# Nanobody variants against the DRBM domain of ribonuclease 3

The target is the DRBM domain of ribonuclease 3 from Bartonella bacilliformis.

Target sequence: DAKTELQEWAHTQNGVQPQYRVIKRCGLDHDPVFVVEVSVPGFVSEVGEGGSKRHAERAAAEKILRREGM

Starting nanobody, numbered sequentially along the chain: AVQLQASGGGFVQPGGSLRLSCAASGFTFSSFSMGWFRQAPGKEREFVSYILGGGDTTYYEDSVKGRFTISRDNSKNTVYLQMNSLRAEDTATYYCAAMGLPRGGGSFELTDYWGQGTQVTVSS

Modelled complex:
Amino acid sequence: DAKTELQEWAHTQNGVQPQYRVIKRCGLDHDPVFVVEVSVPGFVSEVGEGGSKRHAERAAAEKILRREGM
Amino acid sequence: AVQLQASGGGFVQPGGSLRLSCAASGFTFSSFSMGWFRQAPGKEREFVSYILGGGDTTYYEDSVKGRFTISRDNSKNTVYLQMNSLRAEDTATYYCAAMGLPRGGGSFELTDYWGQGTQVTVSS
């Protein structure tokens, strides 16, 4: 799970924690699109999107992990 | 203090173009995401476009994809919104925002900072 992996990685980077924030919810009521930013103190943030908040958070976490060579 | 100065709005015919600029100061500009939002009379403020600190990753509201382009110049601490093929429904006050800045004082909470808006009016 990318969120768990990011949390573990952030801990190794001086005990910090990732923080997730919904930037926007859009799309249709039955087919929403969530846009979520993940921030890790000391690192440039990433944005992910998905059909639920959890999916968008996971997508954002995957982007940070991929960028940081995880 | 964080300051954001949006400019470049105006009156334009449908199909026309405008370029908005937002000059930033008071924070490490290149480290933070920037966004453009808009609010038409009687409506809630809505997301328009977003650009991450690295400048390679952008997001757009569906109705503006292919017409609007967000960019940033970190050497000038400025974010831009190039608006092409403007339509009457694009009429709004446009706001730039610096996203997810530390609140300070030992808090891990993040906050957004908003500029004053610039008016875009597309005459039908």

Every structure and binding outcome here is a prediction, with no experimental measurement behind it.

## 1. S33T

S33, in the binder's CDR1, hydrogen-bonds to target E37 and S45. Is S33T a gain-of-affinity swap?

No, it reduces predicted affinity, and the variant has no reliable placement on the target. Threonine keeps the hydroxyl, so its extra methyl group may crowd the site. The starting design remains the parent sequence, the best so far and the base for the next swap.

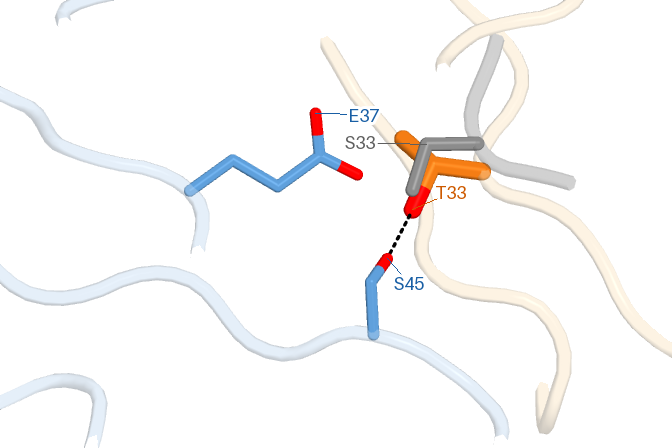
S33T is shown with the old side chain in gray, the new one in orange, and target E37 and S45 in blue. Throughout, dashed lines are the polar contacts of just the one model drawn; the description keeps to bonds found in a majority of the models.

## 2. S33R

What does S33R, which replaces the same partner of target E37 and S45, do to binding?

It weakens predicted binding and leaves the bound arrangement uncertain. Arginine could in principle pair with a glutamate, but it is probably too long for the space that serine occupies.

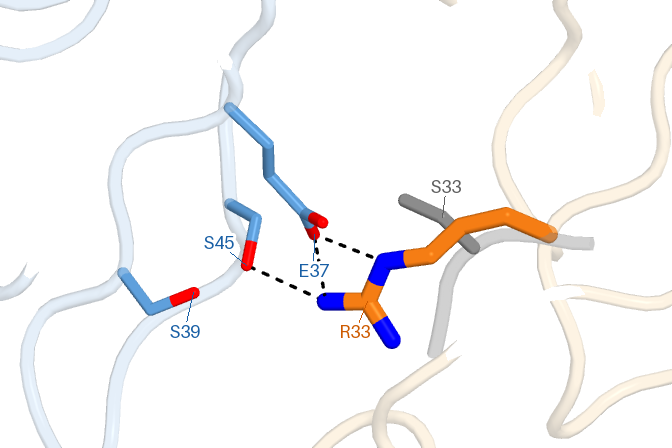
S33R is shown beside target E37, S39 and S45.

## 3. M99N

M99, in the binder's CDR3, rests against target R21. How does M99N alter the interaction?

The modelled interaction is diminished, and no dependable contacts can be assigned. Methionine can lie along the hydrocarbon stem of an arginine, which the shorter, polar asparagine probably does less well.

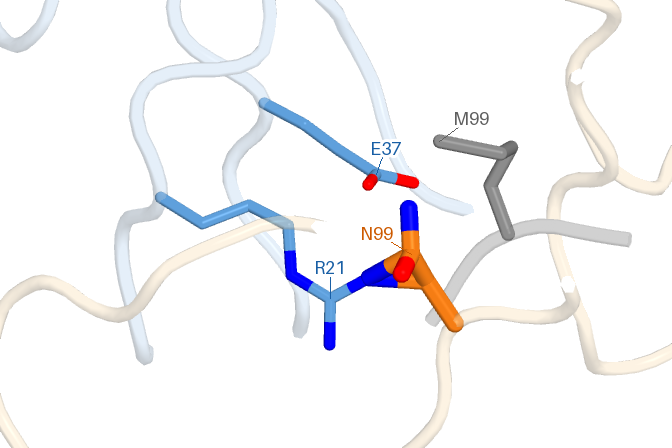
M99N is shown with target R21 and E37.

## 4. G100Q

Binder G100 only grazes target R21. Is it true that G100Q makes a weaker binder?

True, it is predicted to be weaker, and its position on the target is unresolved. The loop may need glycine's backbone freedom here, or may lack room for a side chain.

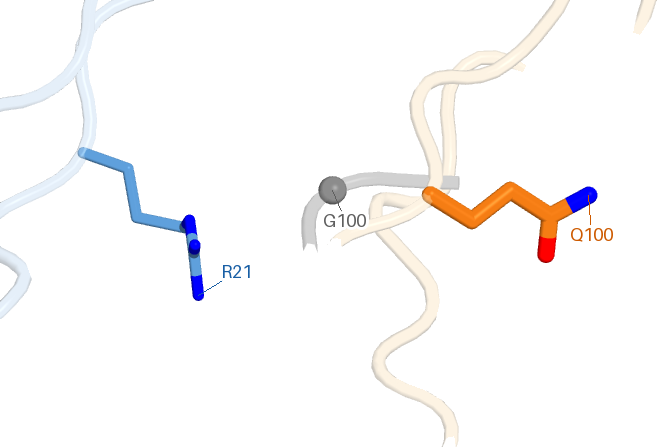
G100Q is overlaid on the parent sequence's pose, near target R21.

## 5. S33T + F108H

Binder S33 hydrogen-bonds to target E37 and S45, while F108 in CDR3 has a backbone hydrogen bond with target Q19. Does S33T + F108H raise affinity?

No, computed affinity falls, and no convincing complex emerges. S33T is already unfavorable alone and could account for the loss, so the effect of histidine remains unknown.

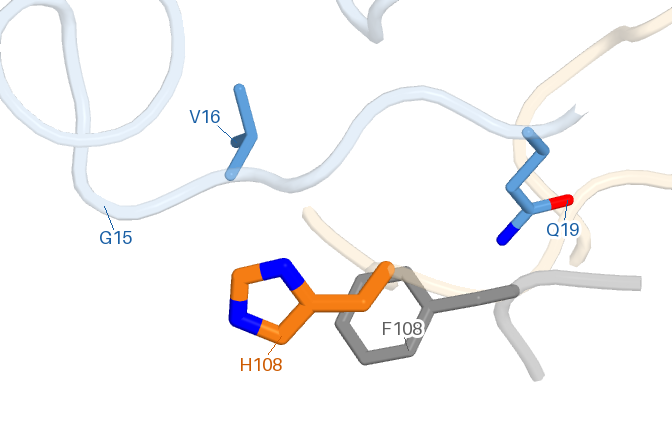
The F108H swap is shown with target G15, V16 and Q19.

## 6. S33A + G53Y

Binder S33 bonds to target E37 and S45, and G53 in CDR2 just brushes target V44. What does S33A + G53Y do to binding?

It weakens modelled binding, with no trustworthy geometry to inspect. Alanine lacks serine's hydrogen-bonding hydroxyl, and tyrosine adds a large ring where there is little known room. Either swap, or both, could be responsible.

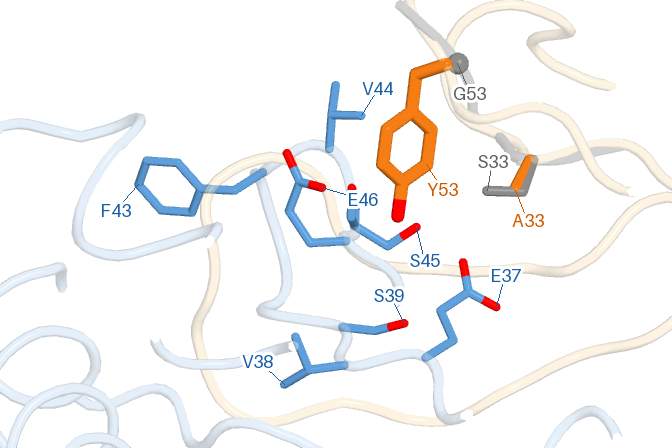
S33A + G53Y is overlaid on the parent sequence's pose, near target E37, F43, V44 and S45.

## 7. M99E + F108Y

Binder M99 leans on target R21, and binder F108 shares a backbone hydrogen bond with target Q19. How does M99E + F108Y change the interaction?

The predicted interaction is diminished, and the binding mode is unclear. A glutamate near an arginine might form a salt bridge, but it gives up methionine's nonpolar surface and is costly to bury. This pair alone cannot show which swap is at fault.

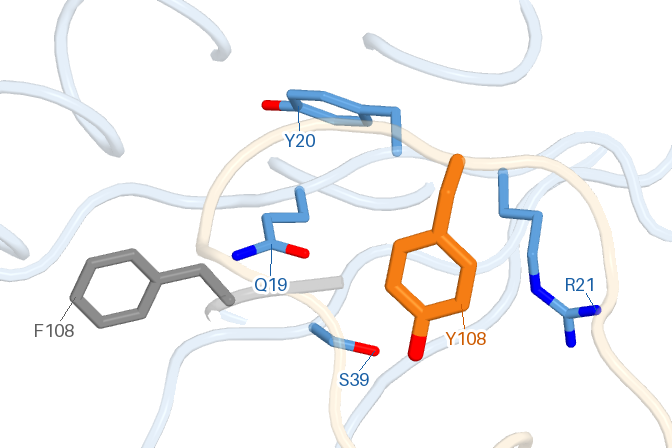
The F108Y swap is overlaid on the parent sequence's pose, with target Q19, Y20, R21 and S39.

## 8. Y50F + L52Y

In the binder's CDR2, Y50 lies against target I23 and E37 and hydrogen-bonds to the latter, while L52 contacts target E46 and V47. Is it true that Y50F + L52Y weakens binding?

True, computed binding is weaker, and the variant cannot be placed with confidence. Losing the hydroxyl that reaches E37 and enlarging the leucine are both plausible causes.

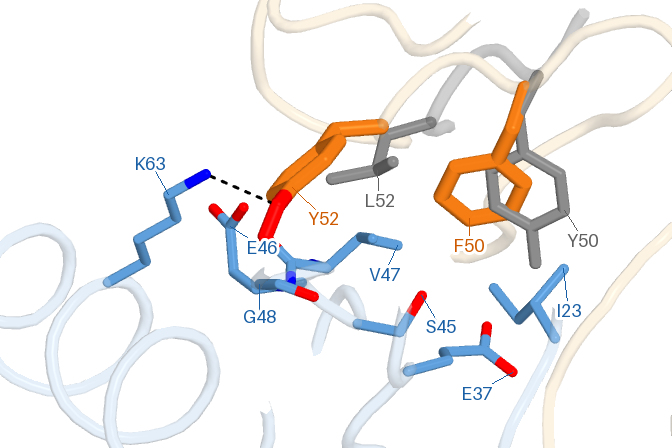
Y50F + L52Y is shown with target I23, E37, S45, E46 and V47.

## 9. F108Y

Binder F108 meets target Q19 through a backbone hydrogen bond. Is F108Y alone a gain-of-affinity swap?

No, predicted affinity is about the same. Y108 keeps that bond and adds contact with target V16, apparently too little to matter here, so the parent sequence stands. This neutral result points to M99E as the likelier problem in variant 7.

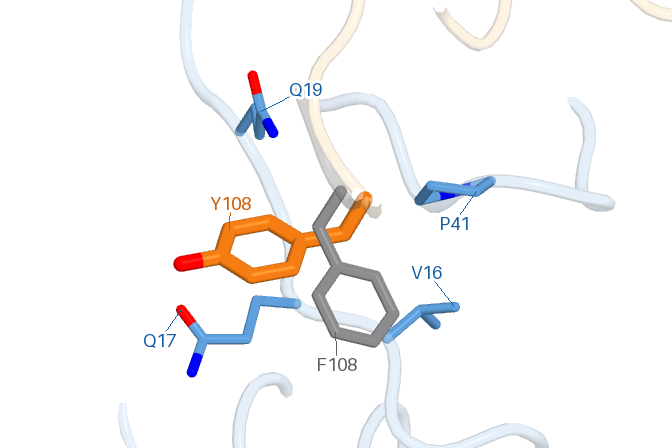
F108Y is shown with target V16, Q17, Q19 and P41, with the old binder overlaid on the new pose.

## 10. L52Y

Binder L52 sits against target E46 and V47. What does L52Y do to binding by itself?

It weakens predicted binding and yields no well-defined complex. Leucine probably fits this strand surface better than a long, rigid aromatic side chain. This swap could be enough to explain variant 8.

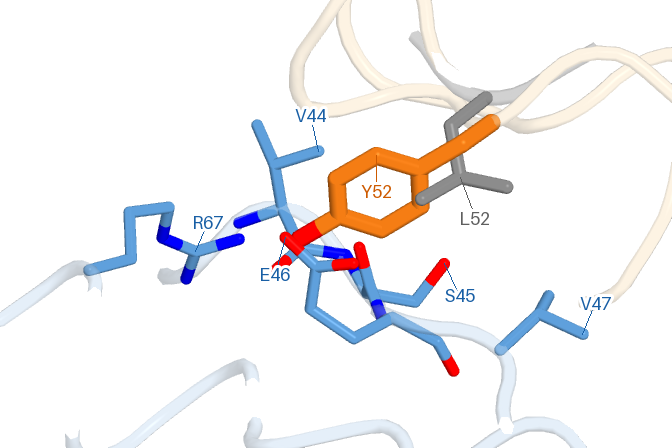
L52Y is overlaid on the parent sequence's pose, beside target V44, S45, E46 and V47.

## 11. G53N + Y59L

In the binder's CDR2, G53 hardly reaches target V44, and Y59 rests on target V47. How does G53N + Y59L alter the interaction?

The modelled interaction is enhanced, and this variant becomes the parent sequence. N53 hydrogen-bonds to the backbone of target F43 and S45 and presses against V44. L59 meets target I23 and V35, and binder L52 gains contact with target S45.

Asparagine's amide appears to suit the exposed backbone of the target loop, while leucine suits the aliphatic patch on the strands. Because the swaps arrive together, neither can take sole credit.

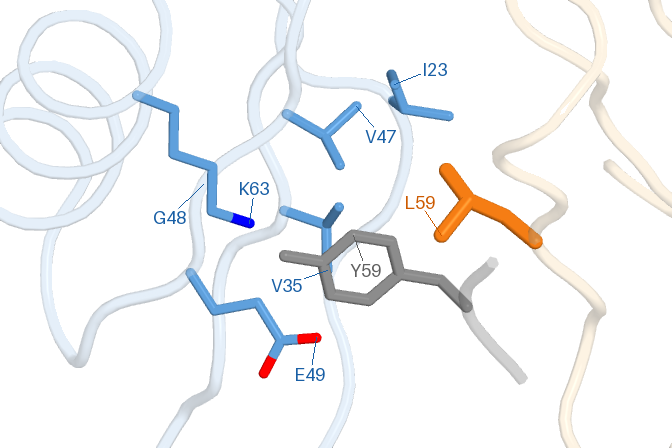
The Y59L swap is shown with target I23, V35 and V47.

## 12. Y50F

Binder Y50 still touches target I23 and E37 and hydrogen-bonds to that glutamate. Is it true that Y50F makes a weaker binder?

True, it is predicted to be far weaker, with no reliable bound arrangement. Only the hydroxyl is removed, which strongly suggests that its bond to E37 anchors the interface.

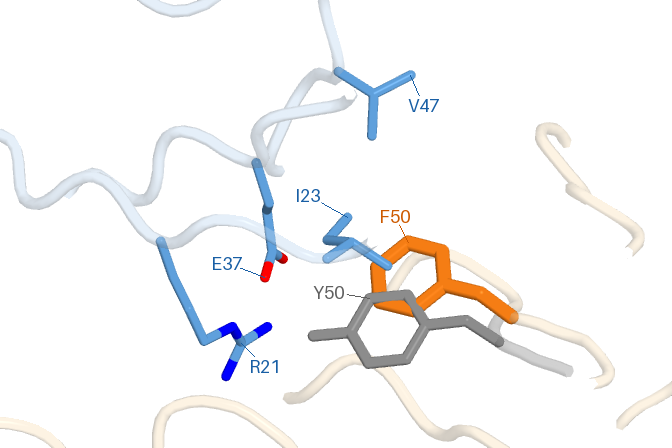
Y50F is shown with target R21, I23, E37 and V47.

## 13. Y50W

Does Y50W, replacing that same tyrosine against target I23 and E37, improve affinity?

No, it reduces computed affinity, though less severely than Y50F. W50 still touches I23 and hydrogen-bonds to E37, but no longer nestles against the glutamate. Tryptophan's ring NH can serve as a donor, yet its larger shape seems a poorer fit.

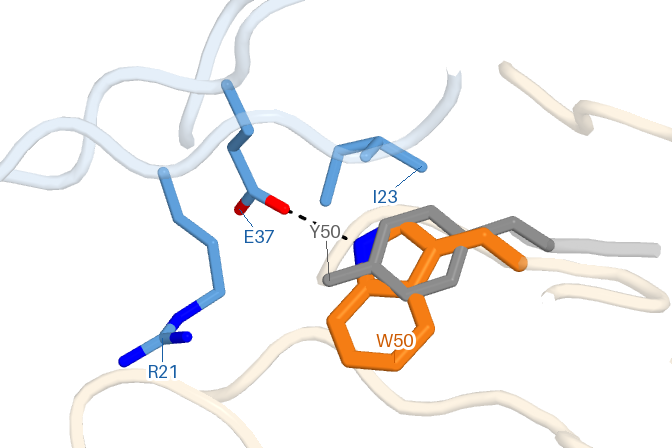
Y50W is shown with target R21, I23 and E37.

## 14. F108Y

In the current parent sequence, which carries N53 and L59, F108 has no consistent contact with the target. What does F108Y do to binding here?

It strengthens predicted binding and is carried forward. Y108 lies against target V16 and P41 and makes a backbone hydrogen bond with Q19. The same swap is neutral in variant 9, so its value depends on the rest of the binder. The CDR2 changes may shift the nanobody enough for the ring to reach both target loops.

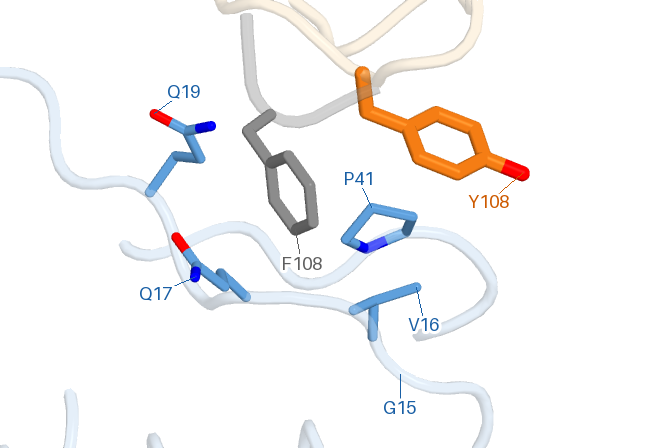
F108Y is shown with target V16, Q17, Q19 and P41.

## 15. L59M

In the updated parent sequence, binder L59 contacts target V47. How does L59M affect the interaction?

The predicted interaction is greatly diminished. M59 touches target I23 as well as V47, so the contacts do not explain the drop. Methionine's greater flexibility is one possible cost.

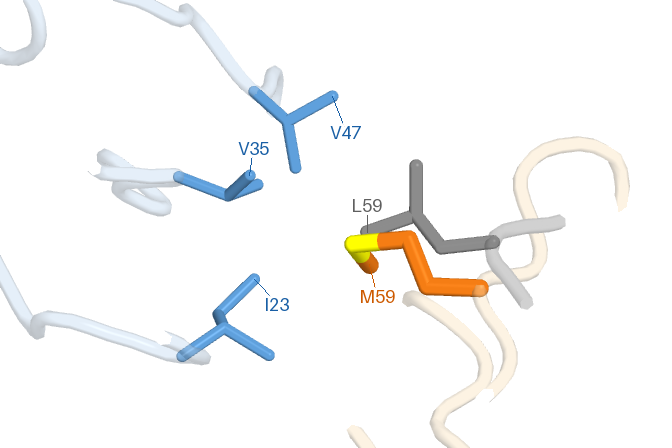
L59M is shown with target I23, V35 and V47.

## 16. T111V

T111, in the binder's CDR3, makes only glancing contact with target R21. Is it true that T111V makes a weaker binder?

True, modelled binding is much weaker. V111 has no lasting hold on the target, and binder Y108 loses its contact with target V16 and P41. Valine is close to threonine in shape, so the hydroxyl may help hold CDR3 in position.

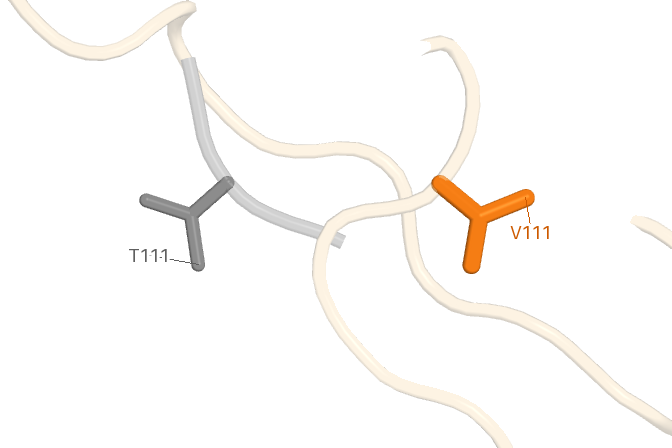
T111V is shown with the old binder overlaid on the new pose and no target residue close enough to draw.

## 17. T111D

Is T111D, at the same threonine on the fringe of target R21, a gain-of-affinity swap?

No, it reduces expected affinity. D111 forms no stable contact with R21 despite its opposite charge, and binder L101 comes away from target Q19, S39 and P41. Both replacements disturb contacts elsewhere in CDR3, suggesting that threonine supports the loop in a way that neither shape nor polarity alone supplies.

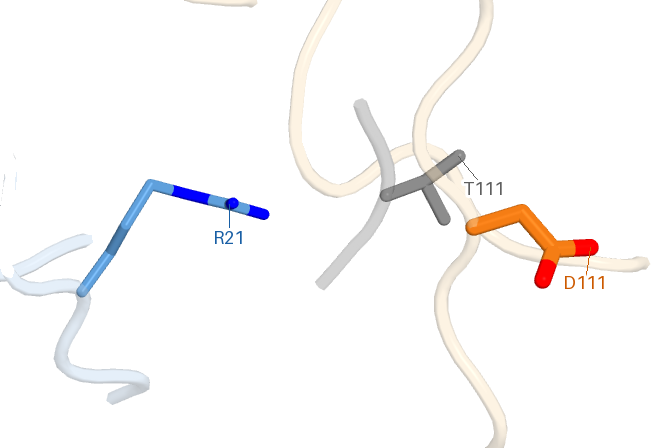
T111D is shown with target R21.

## 18. G104V

G104, in the binder's CDR3, has no persistent contact with the target. What does G104V do to binding?

It strengthens predicted binding and joins the parent sequence. V104 makes no sustained contact either, but binder G100 gains a backbone hydrogen bond with target R21. The benefit is probably indirect, with valine restricting the loop to shapes that fit the target.

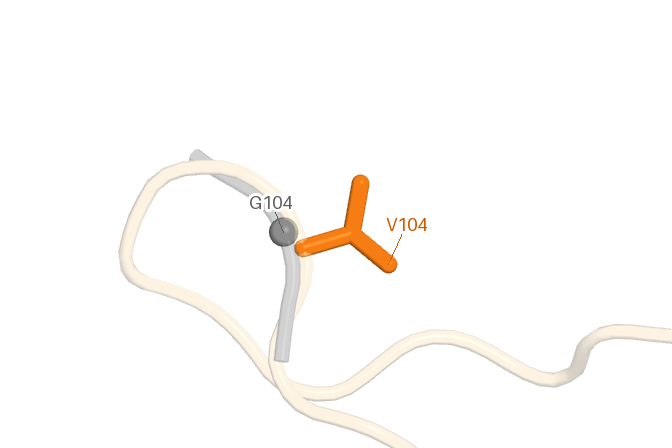
G104V is shown with no target residue near enough to draw.

## The overall best design

Variant 18 is the best of the series, carrying G53N + Y59L + G104V + F108Y. It is predicted to bind far better than the starting nanobody, and its interface is modelled with confidence.

Final sequence: AVQLQASGGGFVQPGGSLRLSCAASGFTFSSFSMGWFRQAPGKEREFVSYILNGGDTTLYEDSVKGRFTISRDNSKNTVYLQMNSLRAEDTATYYCAAMGLPRVGGSYELTDYWGQGTQVTVSS

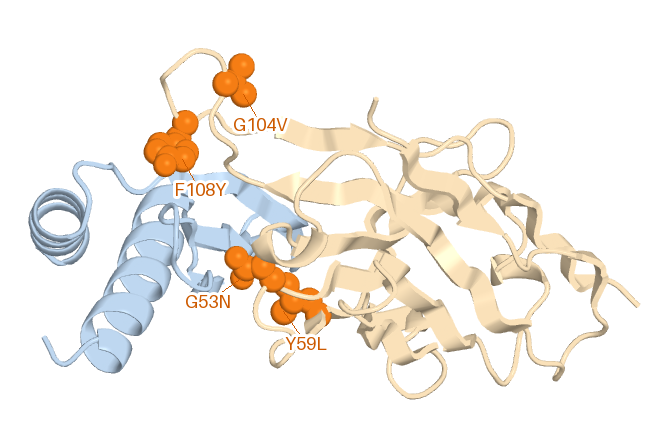
The whole final complex is shown with the target in pale blue, the binder in pale orange, and the side chains of G53N + Y59L + G104V + F108Y as orange spheres.

## What does this target want from a binder?

The predictions favor well-fitted hydrogen-bond donors around target E37: a small serine at binder position 33 and a tyrosine at 50. Nearby, they favor leucine at 52, against target E37 and S45 to V47. They also favor the combination of asparagine at 53, bonding to the backbone of target S45, and leucine at 59, against target I23. The binder's framework extends this surface, with F47 on target I23 and K24 and a backbone hydrogen bond between Y60 and K24, although neither framework position is varied.

CDR3 covers the region around target Q19 and R21. In the final model, R21 meets the nonpolar side chain of binder M99, forms a salt bridge with D112, and shares backbone hydrogen bonds with G100 and T111. Binder L101 and L110 lie against Q19. With the CDR2 pair in place, tyrosine is preferred at 108, where it spans target V16 and P41. Valine at 104 and threonine at 111 seem to help by shaping the loop.

The predictions disfavor larger side chains at binder positions 33, 52 and 100, phenylalanine or tryptophan at 50, methionine at 59, asparagine and probably glutamate at 99, and valine or aspartate at 111. No variant that adds an opposite charge near target E37 or R21 improves predicted binding. Close fit, preserved hydrogen bonds and a well-supported CDR3 appear to matter more.